# A minibinder at the surface of acyl-protein thioesterase 1

The starting design is a 64-residue minibinder that lays one strand alongside a strand of its target, acyl-protein thioesterase 1 from Eurotiomycetidae, and rests a helix on the adjoining surface. All structures and binding effects described here are inferred by computation, not observed.

Target sequence: MSPSKKSYPEPLVVPPLSPAEHTHTFIILHGRGSNAERFGLELLRSGNLSARLPTVKFIFPTASKRRSRILKKISINQWFDNYSLEDPGQRTELQIDGLCETGAFLRELIEREV

Starting design: MPKRITVIKVNEKNNIVGTLSFSPDDDDDSIEEILRGYSGLTPLEIALMRILRAELRELKRRRR

The two are predicted to dock like this:
Amino acid sequence: MSPSKKSYPEPLVVPPLSPAEHTHTFIILHGRGSNAERFGLELLRSGNLSARLPTVKFIFPTASKRRSRILKKISINQWFDNYSLEDPGQRTELQIDGLCETGAFLRELIEREV
Amino acid sequence: MPKRITVIKVNEKNNIVGTLSFSPDDDDDSIEEILRGYSGLTPLEIALMRILRAELRELKRRRR
């Protein structure tokens, strides 16, 4: 049995406007504290990216919620937690579980795309 | 099927902090090896990334 895997929301998937000419799939991972809709929809709208890049499929996954040490254990969408924003390399061994969970999620997402 | 899959990580300030690109048709069987490394971008991907970076800068400006 695989270890317990965090539940991830369905990614925001934006098919290419020219699907017969699907050349690229961009999987864009949002920044800490955001989500697929807030980041992805605004990015696409601001730049009109689907029209400018009509052969590109966009996938915006949302990170799982995990407690933020910096925000006093408030749970936010982040791919892994940081010990310090001032020194992000500090205590990186504490990030291993989050990185492994994120890697497994990305692997599944990529496997579905291929 | 796309010719390339590109993973792009953005930080909370909307800067790109990581990219990874590969072709599904490559002989490489290890997605874990791909996920551990940065890979070079093709000239087309470089042009597309310039467009994306410009829009991320604009998005950053509008979040005030």
């Amino acid at each position: 049995m695989s270890p317990s895997k965090k539940s991830y929301p369905e990614p925001l998937v934006v098919p290419p406007l020219s699907p017969a000419e699907h050349t690229h799939t961009f999987i864009i991972l949002h920044g800490r504290g955001s989500n697929a809709e807030r980041f992805g929809l605004e990015l696409l709208r601001s730049g009109n990216l689907s029209a400018r890049l009509p052969t590109v499929k966009f996938i915006f996954p949302t990170a799982s919620k995990r407690r933020s040490r910096i925000l006093k254990k408030i749970s936010i969408n982040q791919w892994f937690d940081n010990y310090s924003l001032e020194d992000p390399g500090q205590r990186t061994e504490l990030q291993i579980d989050g990185l492994c969970e994120t890697g497994a999620f990305l692997r599944e997402l990529i496997e579905r795309e291929v | 099927m796309p010719k390339r899959i590109t993973v792009i990580k953005v930080n909370e300030k909307n800067n790109i902090v990581g990219t990874l690109s590969f072709s599904p048709d490559d002989d490489d069987d290890s997605i874990e090896e791909i996920l551990r490394g940065y890979s070079g971008l093709t000239p087309l991907e470089i042009a597309l990334m310039r467009i994306l970076r410009a829009e991320l800068r604009e998005l950053k400006r509008r979040r005030r």

Residues belong to the binder unless marked as the target's. The backbones of K3, R4, T6, I8 and V10 form hydrogen bonds along the target's T23 to G31 stretch, while I5 and F22 lean against target I110. On the helix, L48 meets target F26 and L53, and L52, L56 and L59 gather around target L43. Each mutant is compared with the template, the best design up to that point.

## The strands

The first mutant, R4N with V7M, is predicted to weaken binding greatly. In the template, R4 pairs through its backbone with target T23 and T25 and lies against target H24, while V7 touches target I27 and L29. The mutant cannot be placed reliably. Asparagine favors strands less than arginine does, and methionine lacks valine's strand-friendly branching, so either swap could unsettle the pairing.

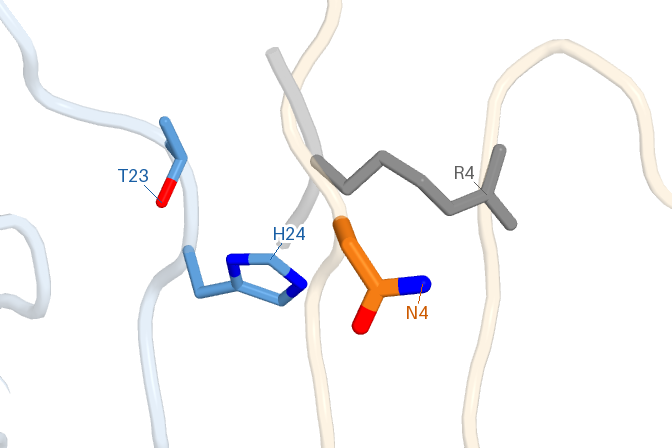
R4N beside target T23 and H24, with the old side chain in gray, the new one in orange and target residues in blue. Here and below, any dashes link polar atoms that lie close in one sampled model; the description keeps to bonds found in a majority of the models.

Combining I5H, I8T and E58I is also predicted to weaken binding sharply, and no dependable pose emerges. I5 had rested on target I110 and E113, and I8 on target F26 and I28, whereas E58 had no lasting contact. More polar side chains plausibly suit these largely hydrophobic sites poorly, although the swaps cannot be separated.

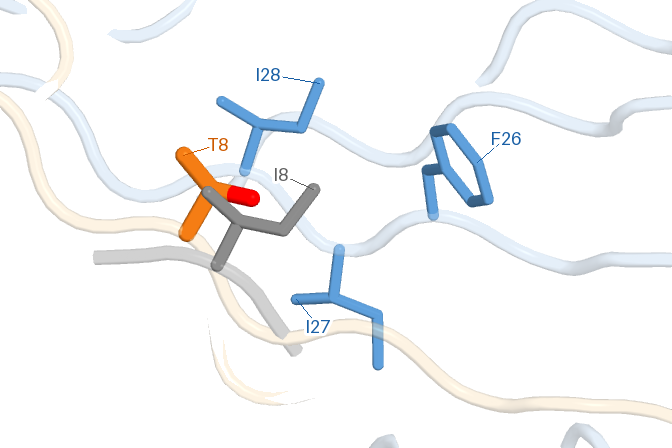
I8T with target F26, I27 and I28.

With R4Y and E58Y, predicted binding weakens. Y4 retains arginine's backbone bonds and its contact with target H24, and Y58 just grazes target R107. Elsewhere, T42 gains target P88 and L44 gains target T92. These contacts do not explain the decline.

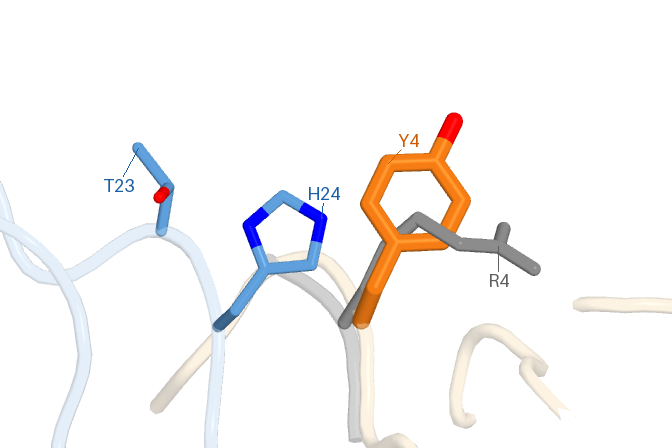
R4Y next to target T23 and H24.

K9E together with F22S brings a large predicted weakening, leaving the binder's placement uncertain. K9 had lain against target L29 and F80, and F22 against target I110. Glutamate reverses lysine's charge and shortens its hydrocarbon stem, while serine removes the ring, so lost hydrophobic packing at either site may be responsible.

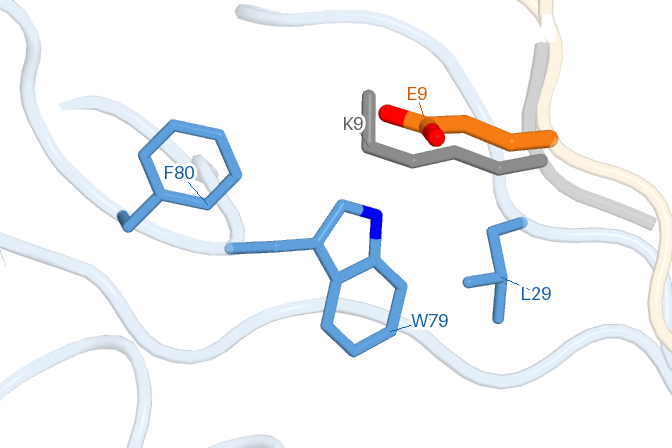
K9E among target L29, W79 and F80.

## The middle of the helix and its surroundings

The triple swap E12F, F22M and L48F is predicted to strengthen binding greatly, and this mutant becomes the template. The helix now occupies a different surface. Where L48 met target F26 and L53, F48 nestles among target L29, F80, L99, T102 and L106, a mostly hydrophobic pocket that appears well suited to a ring. E45 also reaches target F80, E55 target G103, and R63 target V114. F12 only brushes target G31, and M22 has less contact with target I110 than F22 had. This mutant alone cannot assign the gain to any one swap.

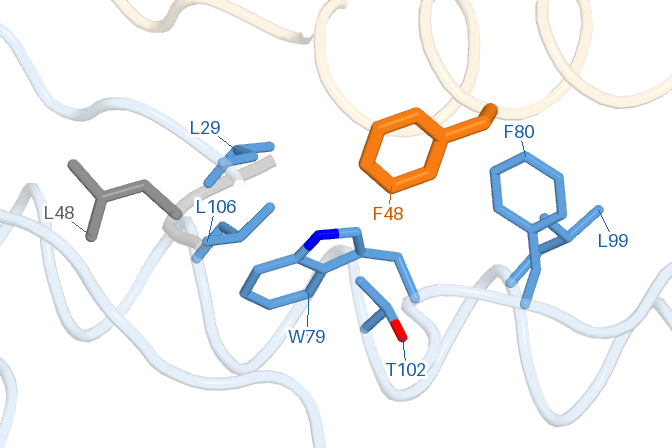
L48F, with the old binder laid onto the new pose, among target L29, W79, F80, L99, T102 and L106.

M22F, which restores the original residue, is predicted to strengthen binding further and is carried forward. Phenylalanine sits against target I110 where methionine merely skimmed it, probably because a broad, rigid ring covers the isoleucine better. The previous gain therefore seems to have come despite F22M.

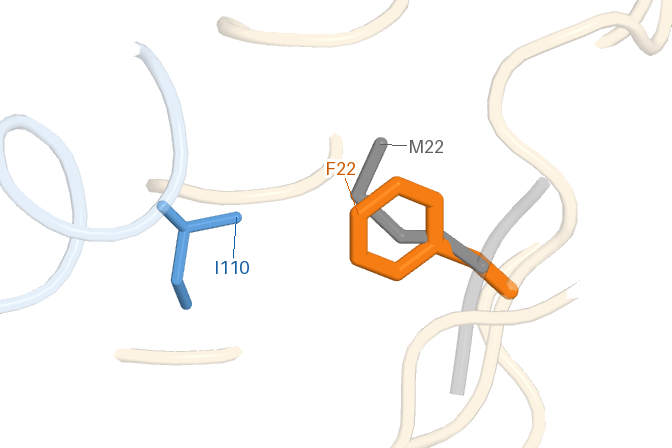
M22F beside target I110.

Predicted binding becomes much weaker with N11E, F48M and E55Q, and no trustworthy pose results. N11 had hardly touched target G31, but F48 filled the pocket and E55 formed a salt bridge with target R107. A flexible methionine may anchor the helix less well, and neutral glutamine cannot supply the charge pairing. Either might contribute.

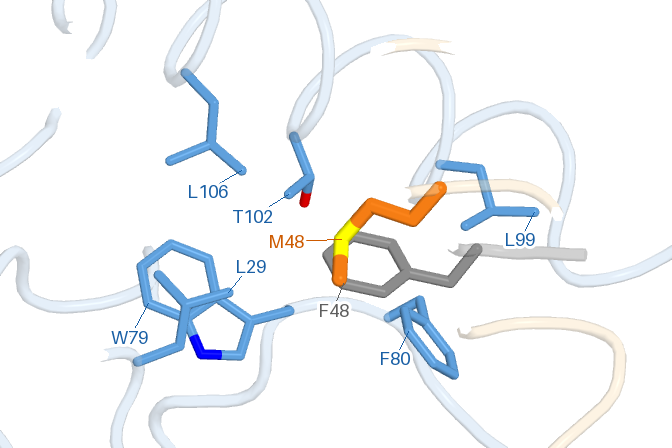
F48M with target L29, W79, F80, L99, T102 and L106.

On its own, F48L is predicted to weaken binding severely. The pose changes: L48 returns to target F26 and L53, and L44 leaves target F80 and Q95. A new backbone bond from V10 to target L29 does not compensate. In this template, the larger ring apparently helps hold the helix on the pocket side of the target.

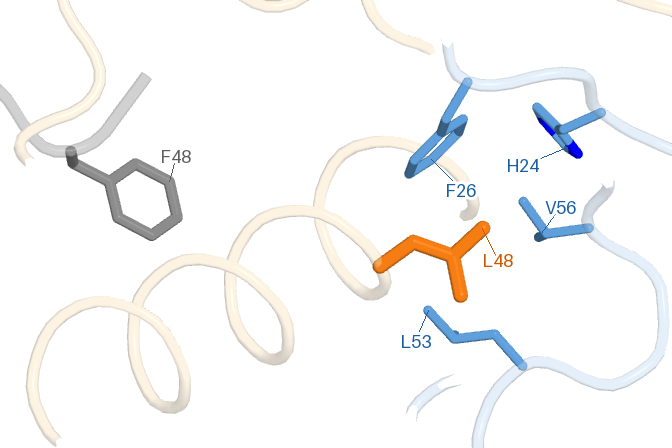
F48L, with the old binder overlaid on the new pose, near target H24, F26, L53 and V56.

A mutant carrying K3R, F48A and L56F is likewise expected to bind far more weakly. A48 lies by target F26 and L53, and position 56 moves from target I110 to target F39 and L43. R3 trades a backbone bond with target T23 for hydrogen bonds to target H22. The helix is back on its starting surface, consistent with alanine offering the pocket too little, though the other swaps may share responsibility.

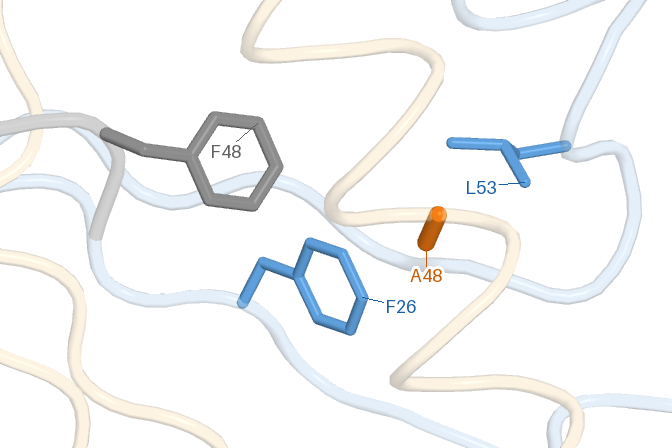
F48A near target F26 and L53, with the old binder laid onto the new pose.

## The ends of the helix and the charged patch

T6I, L44E and A54D together are predicted to weaken binding. E44 keeps leucine's contacts with target F80 and Q95 but loses target L99, an unpromising partner for a carboxylate. The strand also slips: I6 touches target V114 instead of pairing with target T25 and I27, and I5 now bonds to target T23. Position 54 has no persistent contact before or after. Both the slippage and the lost helix packing could matter.

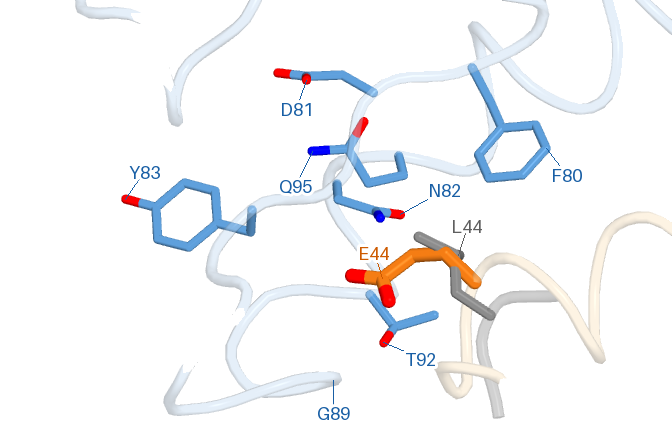
L44E with target F80, D81, N82, Y83, G89, T92 and Q95.

R62E alone leaves predicted binding essentially unchanged and is not retained. R62 forms a salt bridge with target E111 while sitting near the positive target R107. Glutamate inverts this arrangement, bridging to target R107 while approaching the negative target E111. Each charge meets both attraction and repulsion, which may explain the even exchange.

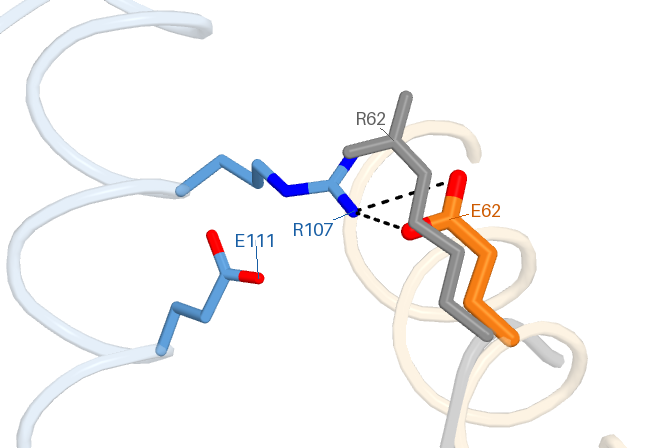
R62E beside target R107 and E111.

R62A also makes no appreciable difference to predicted binding, so the template stands. Alanine gives up both the salt bridge and the like-charge encounter, and scarcely reaches target R107. The charge at this position seems to contribute little overall.

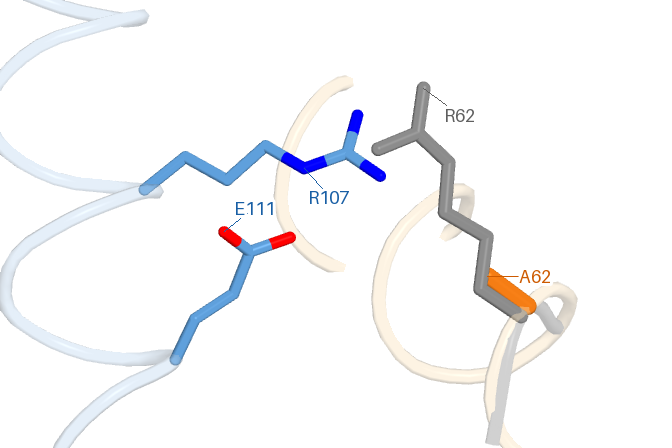
R62A beside target R107 and E111.

The swaps M1T, L56P and L59P are predicted to weaken binding drastically. Position 1 still just grazes target H22, but the prolines lose the contacts of L56 with target I110 and of L59 with target R107, I110 and E111. The binder shifts, and L44 parts from target F80 and Q95. Proline cannot donate a helical backbone hydrogen bond, so distortion of the helix is a likely cause.

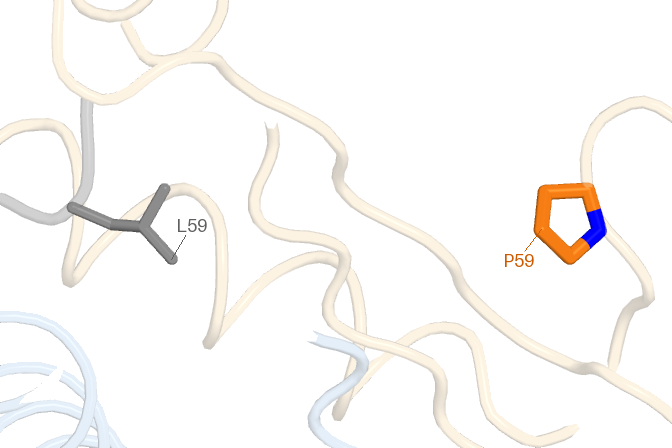
L59P, with the old binder laid onto the new pose and no target residue near enough to draw.

For N14G with E55R, the prediction is much weaker binding. Glycine loses asparagine's contact with target F39. E55 had rested by target G103 and paired with target R107, whereas R55, in an altered pose, lies against target L43, S46 and G47 and bonds to the backbone of that serine. Repulsion from target R107 could displace the helix, although the glycine's effect is not separated out.

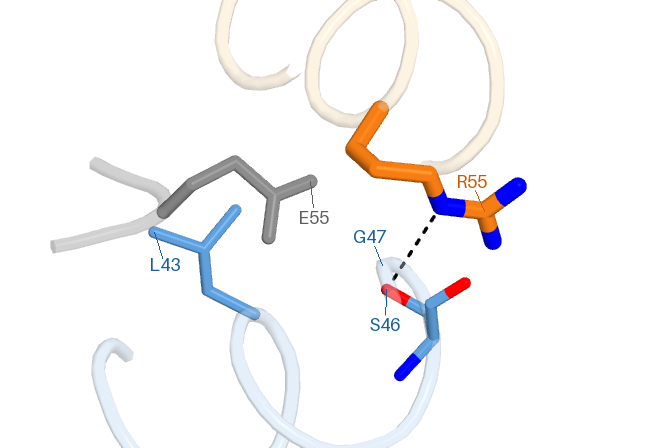
E55R near target L43, S46 and G47, with the old binder overlaid on the new pose.

Predicted binding holds roughly level with S23Y, L44Q and R62E, and the template is kept. Position 23 remains out of steady contact, and E62 again exchanges salt-bridge partners. Q44 stays on target F80 and picks up target Y83 in place of target Q95 and L99. Near the N-terminus, P2 loses contacts while K3, R4 and I5 gain others. A neutral polar residue thus seems tolerable at position 44, at least in this combination.

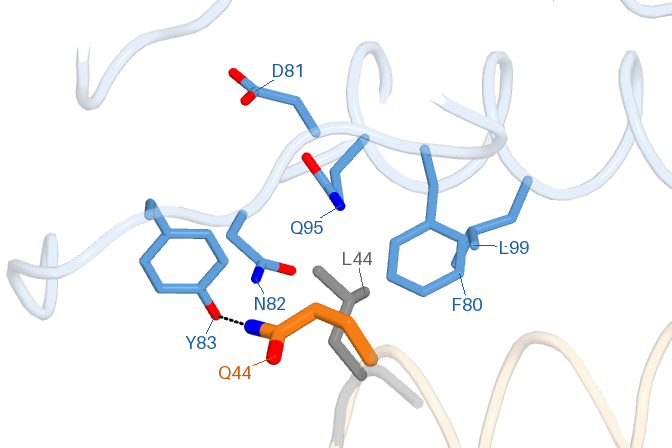
L44Q with target F80, D81, N82, Y83, Q95 and L99.

Pairing L44F with L56V is predicted to weaken binding greatly. F44 keeps target F80 and Q95 but loses target L99, and the shorter V56 hardly reaches target I110. I5 also loses target I110, and I51 loses target C100. Since the Q44 mutant gave up target L99 without an overall penalty, that loss alone is an unconvincing explanation. The ring's bulk, or valine's shorter reach and poorer fit to a helix, may matter more.

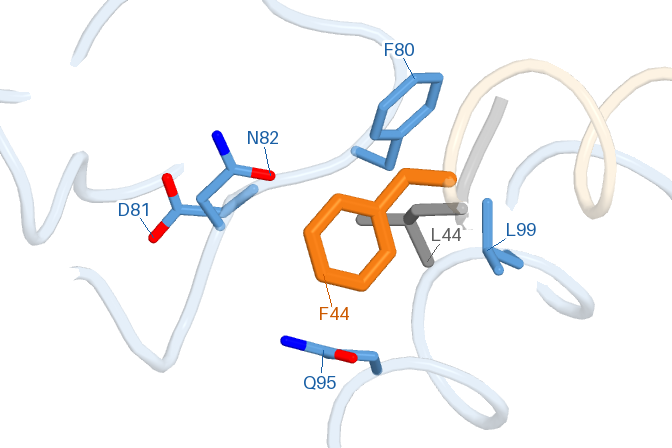
L44F with target F80, D81, N82, Q95 and L99.

E45D with R62E is predicted to strengthen binding, and both swaps enter the template. The shorter D45 largely withdraws from target F80, nearby P43 gains target P88, and E62 bridges to target R107 while remaining close to target E111. Because R62E alone was neutral, the gain points to E45D, by itself or in concert with E62. Drawing a carboxylate back from an aromatic surface may let the start of the helix settle more comfortably.

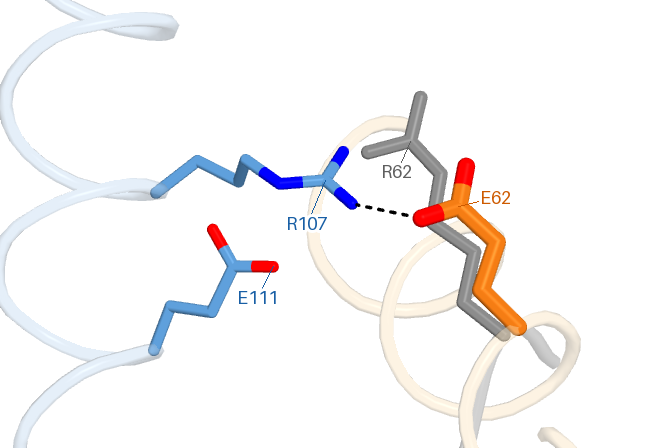
R62E with target R107 and E111.

## The pocket beside target F80

Applied to this template, F48L leaves predicted binding about the same, and phenylalanine is retained. Leucine stays in the pocket against target F80, L99 and T102, though it does not reach target L29 or L106. K9 and the backbone of V10 both gain contact with target L29. The same swap was very costly earlier, which suggests that D45 and E62 make the pose less dependent on the ring.

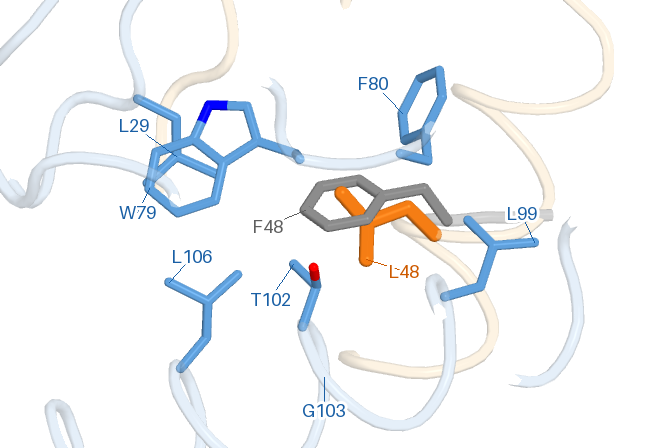
F48L among target L29, W79, F80, L99, T102, G103 and L106.

N11A combined with F48N is predicted to weaken binding sharply, and the mutant has no reliable placement. N11 had only brushed target G31, whereas F48 was surrounded by target L29, F80, L99, T102 and L106. The cost of burying a small polar amide there is the likelier cause, although N11A is not tested separately.

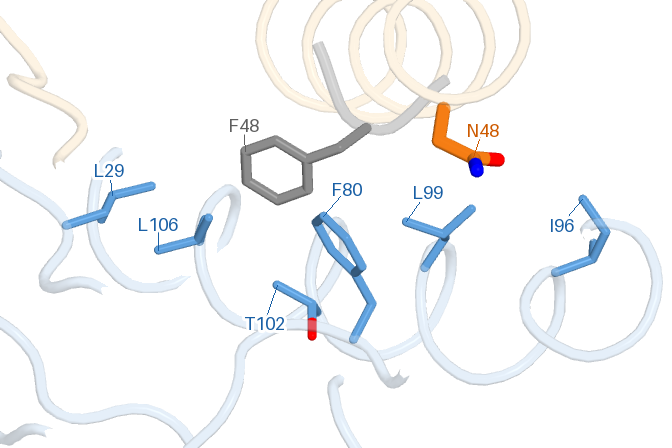
F48N, with the mutant laid onto the earlier design's pose, among target L29, F80, I96, L99, T102 and L106.

## The interface as a whole

The best design is the template formed by adding E45D and R62E. It differs from the start by E12F, E45D, L48F and R62E, has a confidently modelled interface, and is predicted to bind far more strongly.

Final design: MPKRITVIKVNFKNNIVGTLSFSPDDDDDSIEEILRGYSGLTPLDIAFMRILRAELRELKRERR

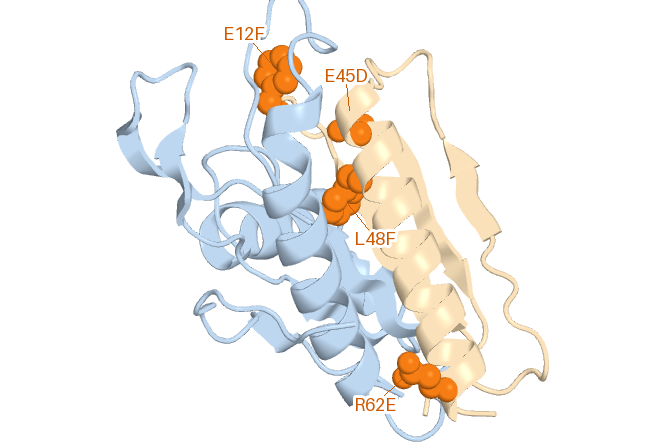
The whole final complex, with the target in pale blue, the binder in pale orange and side chains that differ from the start as orange spheres.

The predictions favor a binder that pairs residues 3 to 8 with the target's T23 to L29 backbone and lays its helix across target F80 and the target's L99 to E111 segment. The strands appear to want branched hydrophobic residues at 5, 7 and 8 and lysine at 9, although these were changed only in combinations. At 22, phenylalanine is favored over methionine against target I110.

On the helix, the predictions favor a large hydrophobic residue at 48. Phenylalanine is the more dependable choice, with leucine matching it only once D45 and E62 are present. They also favor aspartate at 45 alongside E62 and, on the evidence of combined swaps, glutamate at 55 facing target R107 and leucines at 56 and 59. Position 44 accommodates leucine or, in one combination, glutamine. Position 62 tolerates either charge or none, and F12 is carried along with no separate evidence of benefit.

The swaps to avoid, as far as these mostly combined mutants show, are polar replacements for the strands' hydrophobic residues, small or polar side chains at 48, a positive charge at 55, and prolines within the helix's contact face.